# Minibinder substitutions against a FeoA-like domain protein

The target was the ferrous iron transporter FeoA-like domain-containing protein.

Target sequence: MIPLAIASEGETLRIVSIRGGRGIMRRLADLGLVPGSIVKIIKSVGRGPILLEVKGSRIALGRGVCMKVFVEVGS

Starting minibinder sequence: EPYLVLPDGEVETADLLRALRPFRGPAADALREFLRASPDRVRAIPFKEDGDPDEPAVLDRERGDFVNPRAVPASALRRQ

All structures and binding effects described here were computed rather than measured, and would need confirming by experiment.

## The binder's third strand and the surrounding contacts

In the first trial, incorporating Glu49→Asp into the binder was predicted to leave affinity about the same. This loop position had made no consistent contact with the target, whereas the shorter aspartate lay against target Lys68 and formed a salt bridge with it. Exposed charge pairs often give little net benefit because water already solvates both partners, which may have applied here. The starting design remained the reference, meaning the best design so far and the parent of the next trial.

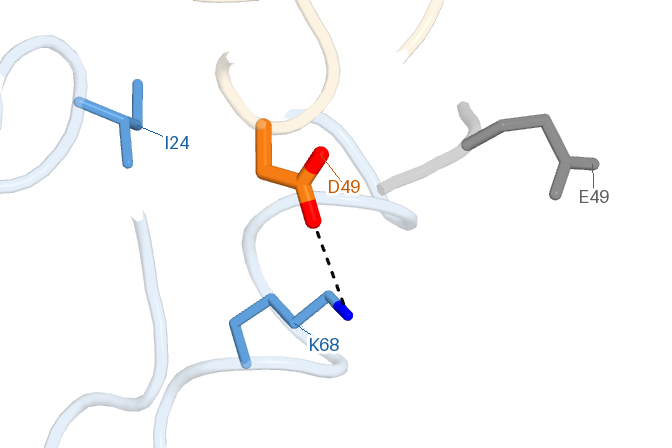
Binder Glu49→Asp near target Ile24 and Lys68, with the old side chain in gray, the new one in orange and target residues in blue. In every panel, a dashed line is a polar contact in that particular model; some don't hold up in repeat predictions, and the text doesn't count them.

The Ala37→Gln substitution, in the binder's second helix, was neutral for predicted binding. Alanine had only grazed target Arg58, and glutamine did no more despite its greater length and its ability to form hydrogen bonds. Ala37 was retained.

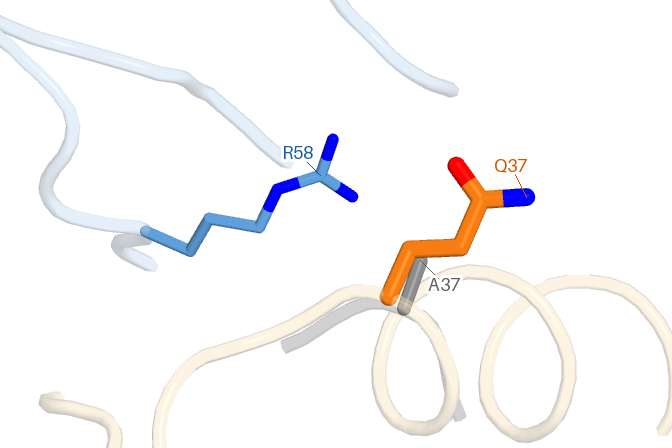
Binder Ala37→Gln beside target Arg58.

Relative to the reference, Ala44→Ile was predicted to favor complex formation. Position 44 lay in the binder's third strand, between Arg43 and Ile45, both of which made backbone hydrogen bonds with target Ala60. The alanine had made only marginal contact with target Arg27 and Ala60, while isoleucine packed against Ala60. Isoleucine is also β-branched and well suited to strands, so it may have both added nonpolar contact and steadied the backbone pairing. This variant became the reference.

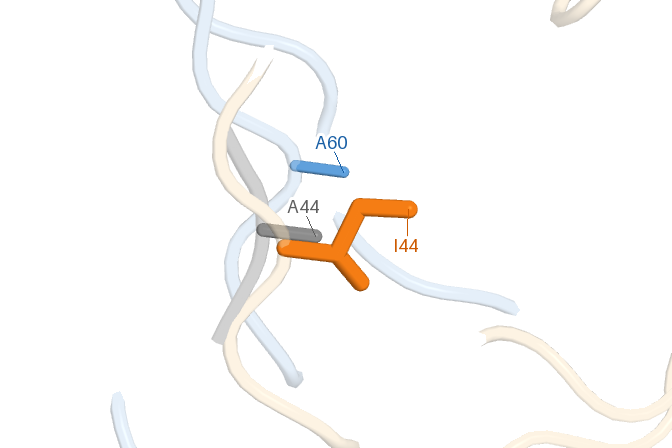
Binder Ala44→Ile beside target Ala60.

The Phe66→Asn variant was expected to bind the target far worse. From the binder's fifth strand, phenylalanine had covered the target loop formed by Arg47, Gly48 and Pro49. With asparagine, the complex could not be modelled reliably, so no new contacts could be assigned. Glycine leaves the backbone accessible and proline offers a nonpolar ring, a surface that probably suited a broad aromatic face much better than a small polar amide. The substitution was dropped.

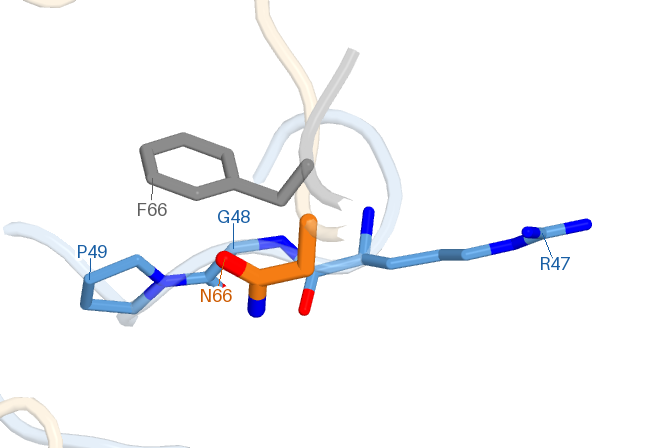
Binder Phe66→Asn laid onto the reference pose, with target Arg47, Gly48 and Pro49.

Incorporating Asp50→His made little difference to computed affinity. In this binder loop, aspartate had hydrogen-bonded to the backbone of target Ile24, whereas histidine gave up that bond and only brushed target Lys68. The result suggested that the hydrogen bond had contributed little. The reference kept Asp50.

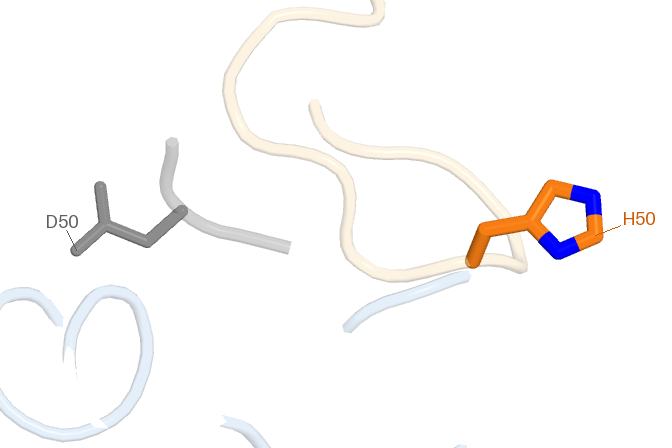
Binder Asp50→His, with no target residue close enough to be drawn.

## Around target Arg58

The Ser38→Gln substitution severely hurt predicted binding. Serine, in the loop after the binder's second helix, had rested against target Arg58. Glutamine did so too, and binder Val42 gained a contact with the same arginine, so the contacts did not explain the loss. One possibility was that this loop needed a small residue to hold its shape. Ser38 stayed.

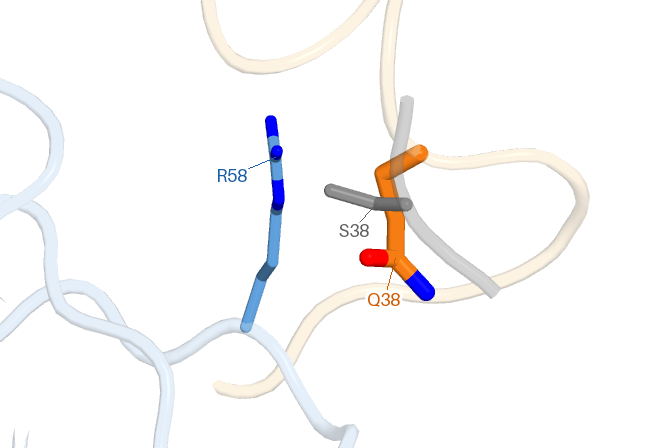
Binder Ser38→Gln beside target Arg58.

Compared with the reference, Pro39→Thr seemed to leave modelled complex formation unaffected. Proline had also leaned on target Arg58, while threonine made no lasting contact with the target. Binder Val42 again came against Arg58 and may have compensated. Position 39 thus tolerated losing its contact, but the substitution offered no advantage and was not kept.

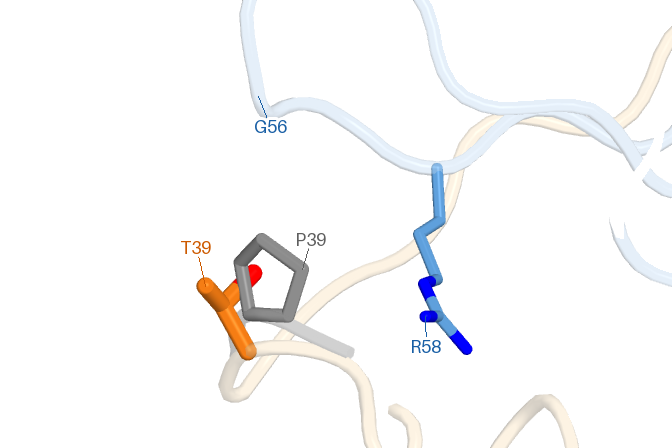
Binder Pro39→Thr with target Gly56 and Arg58.

## Binder loops near target Pro49 and the target helices

The Leu6→Phe variant was predicted to bind the target worse. Leucine, in a loop near the binder's N-terminus, had packed against target Pro49, but phenylalanine found no stable contact. Binder Ile45 also lost its contact with target Arg27. The larger, stiffer ring may have fitted poorly in leucine's place and disturbed the packing beyond it. The reference was unchanged.

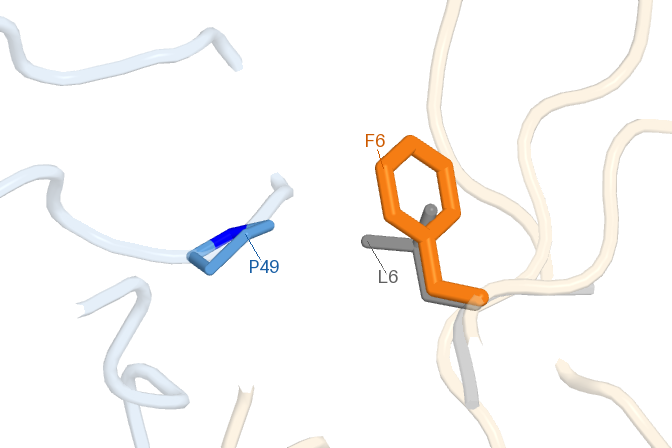
Binder Leu6→Phe near target Pro49.

Incorporating Lys48→Asp was predicted to boost affinity. Lysine, in the loop following the binder's third strand, had scarcely reached target Val65. Aspartate sat against target Ile24 and formed a salt bridge with target Lys68. Elsewhere, binder Glu55 gained a hydrogen bond to the backbone of target Gly64, and binder Pro56 met target Arg47.

The charge reversal plausibly replaced repulsion near Lys68 with attraction and helped the loop settle. That would distinguish it from Glu49→Asp, which had reached the same lysine without changing the binder's charge. Asp48 was carried forward alongside Ile44.

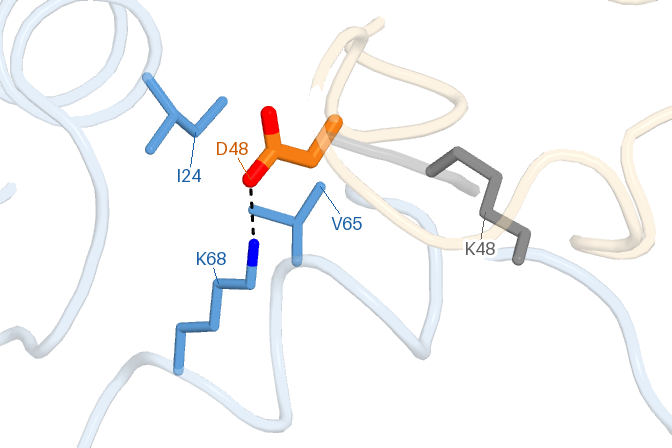
Binder Lys48→Asp with target Ile24, Val65 and Lys68.

The Gly9→Gln substitution hurt computed binding. Glycine had made glancing contact with target Arg27, and glutamine made no persistent contact at all. So small a difference did not readily explain the outcome. Glycine permits backbone angles that other residues disfavor, and it may have shaped the loop carrying binder Asp8, the salt-bridge partner of Arg27. Gly9 was retained.

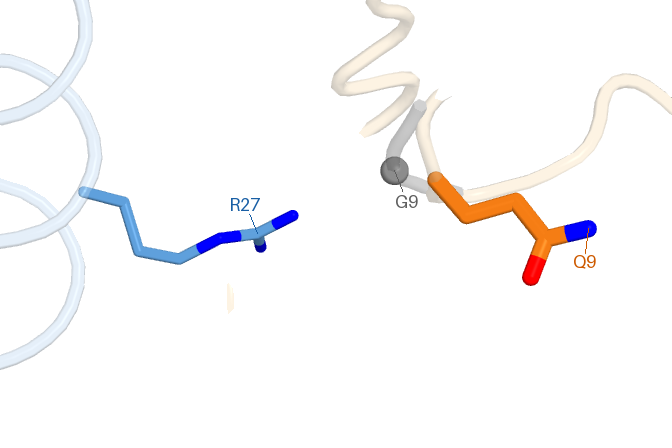
Binder Gly9→Gln near target Arg27.

## The target surface around Gly48, Pro49 and Leu51

Relative to the reference, Phe66→Leu was predicted to disfavor complex formation. Where phenylalanine had spanned target Arg47, Gly48 and Pro49, leucine reached only Gly48, and binder Asp65 lost its contact with target Gly46. Together with the asparagine trial, this suggested that nonpolar character alone was insufficient and that the breadth of the flat ring mattered. Phe66 stayed in place.

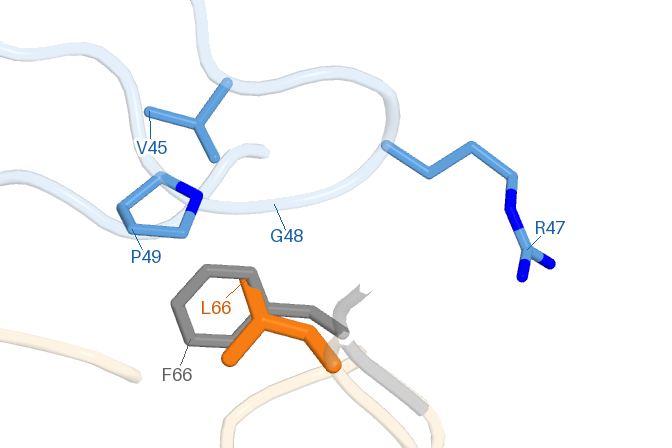
Binder Phe66→Leu with target Val45, Arg47, Gly48 and Pro49.

The Ala27→Trp variant was expected to bind more weakly. Alanine, in the binder's second helix, had just skimmed target Val45. Tryptophan lay across target Val45, Gly48, Pro49 and Leu51, with hydrogen bonds to the backbone of Val45 and Pro49. These added contacts did not account for a worse result. The bulky indole may have introduced strain on a patch already served by binder Ala30, Leu31 and Phe66. The substitution was set aside.

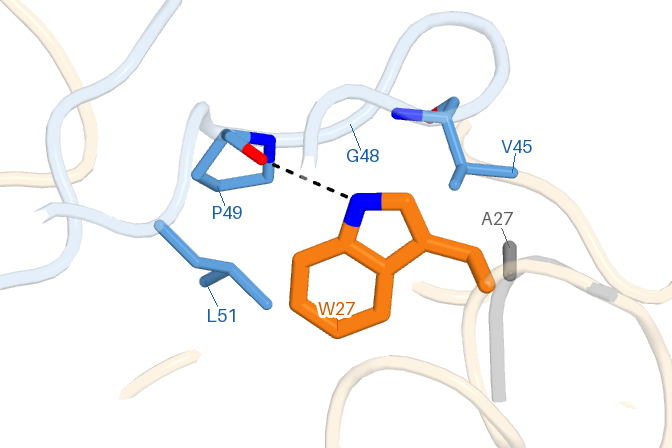
Binder Ala27→Trp with target Val45, Gly48, Pro49 and Leu51.

Incorporating Leu31→Met in the same binder helix did not appreciably alter predicted affinity. Methionine preserved leucine's contact with target Leu51 and extended to target Pro49. Both side chains are nonpolar and similar in volume, and the extra reach may have been offset by the cost of ordering a more flexible chain. The reference kept its leucine.

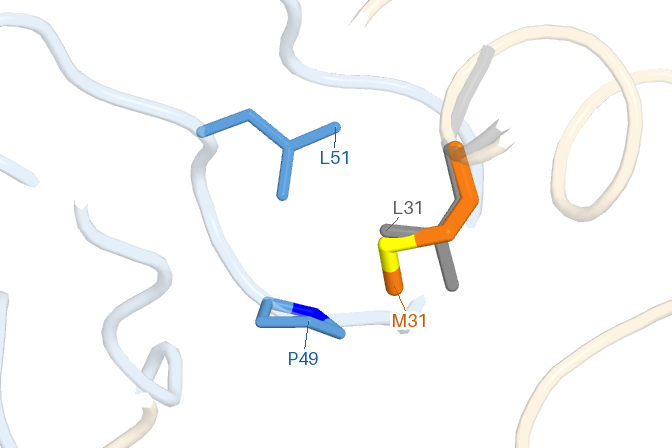
Binder Leu31→Met with target Pro49 and Leu51.

The Phe34→Trp substitution, also in the second helix, helped predicted binding. Phenylalanine had packed against target Ile42, Leu51, Leu52 and Arg58, with its backbone hydrogen-bonded to Arg58. Tryptophan kept that bond and the packing with Ile42, Leu51 and Arg58, extended to target Ile59 and Ala60, and hydrogen-bonded to the backbone of Leu52. Binder Val42 also met Arg58, while binder Asn68 and the backbone of binder Phe66 gained hydrogen bonds to target Arg47.

The indole probably suited these target strands because it combines a wide nonpolar face with an NH group able to bond to a backbone carbonyl. Trp34 joined Ile44 and Asp48 in the reference.

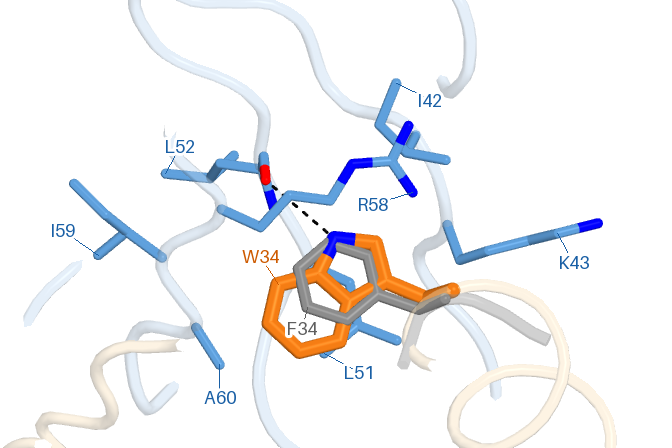
Binder Phe34→Trp with target Ile42, Lys43, Leu51, Leu52, Arg58, Ile59 and Ala60.

## The backbone pairing at target Ala60 and Gly62

Against the reference, Pro46→Met was computed to disfavor complex formation strongly. Proline, just past the binder's third strand, had lightly touched target Gly62, and methionine made fuller contact with it. Binder Asp50 gained a contact with target Gly21, and binder Glu55 a salt bridge with target Arg47. However, binder Ala30, Glu33 and Val42 lost their packing with target Val45, Lys43 and Arg58, respectively.

This pattern suggested that the binder had shifted, loosening the hold of its second helix. Proline's restricted backbone may have mattered more than its direct contact, and it was retained.

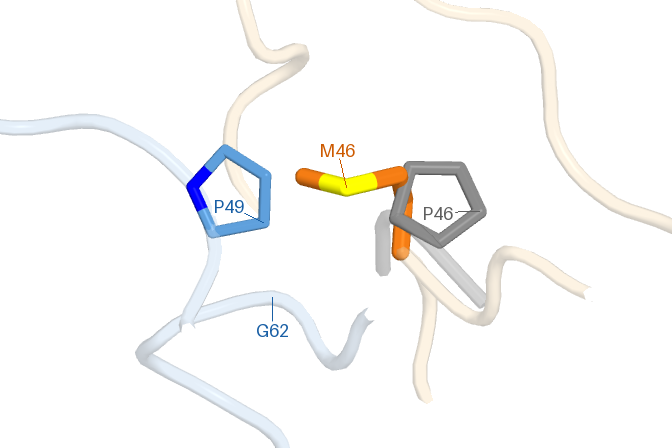
Binder Pro46→Met with target Pro49 and Gly62.

The Ile45→Ala variant bound the target worse in the prediction. Alanine preserved the strand's backbone hydrogen bonds with target Ala60 and Gly62 but lost isoleucine's packing against target Arg27, Leu31 and Leu61. Binder Phe47 gained contacts with target Arg27, Leu28 and Leu31, perhaps partly filling the vacancy. Meanwhile, binder Leu6 lost its packing with target Pro49, as did binder Asp48 with target Ile24 and Lys68. The backbone pairing apparently needed support from a sizeable nonpolar side chain, and Ile45 was kept.

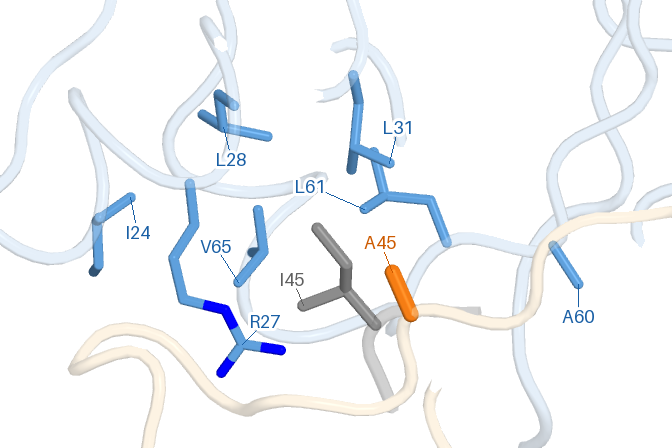
Binder Ile45→Ala with target Ile24, Arg27, Leu28, Leu31, Ala60, Leu61 and Val65.

## The whole interface

The best design in the series combined Phe34→Trp, Ala44→Ile and Lys48→Asp. It was predicted to bind far better than the starting design, and its interface was modelled with confidence.

Final minibinder sequence: EPYLVLPDGEVETADLLRALRPFRGPAADALREWLRASPDRVRIIPFDEDGDPDEPAVLDRERGDFVNPRAVPASALRRQ

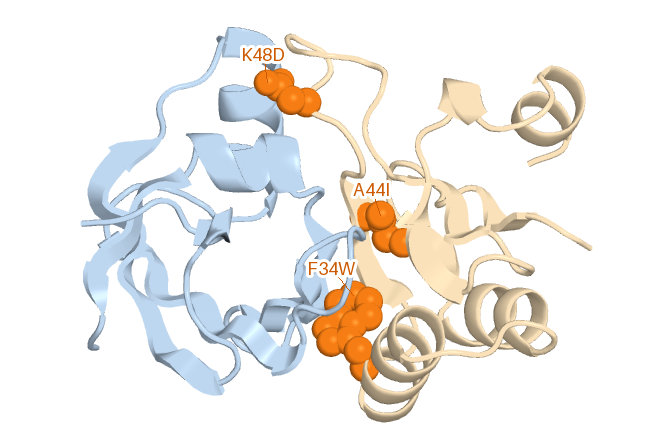
The final complex, with the target in pale blue, the binder in pale orange and the substituted side chains Trp34, Ile44 and Asp48 as orange spheres.

The predictions favored a binder whose third strand paired with the target backbone at Arg58, Ala60 and Gly62 and carried branched nonpolar side chains. Binder Ile44 covered target Ala60, and binder Ile45 reached target Arg27, Leu31 and Leu61. They also favored aromatic residues at binder positions 34 and 66, with tryptophan on the target strands around Leu51 and phenylalanine across the target's Arg47–Pro49 loop. At binder position 48, near target Lys68, an acidic side chain was preferred to a basic one.

The predictions argued against shrinking binder Ile45 or Phe66, adding bulk at Leu6, Ala27 or Ser38, or replacing Gly9 or Pro46, although most of these positions were tested with only one alternative. Binder positions 31, 37, 39, 49 and 50 tolerated the substitutions tried without benefiting. Extra contacts alone were an unreliable guide: the favored substitutions matched the local chemistry while preserving the rest of the modelled interface.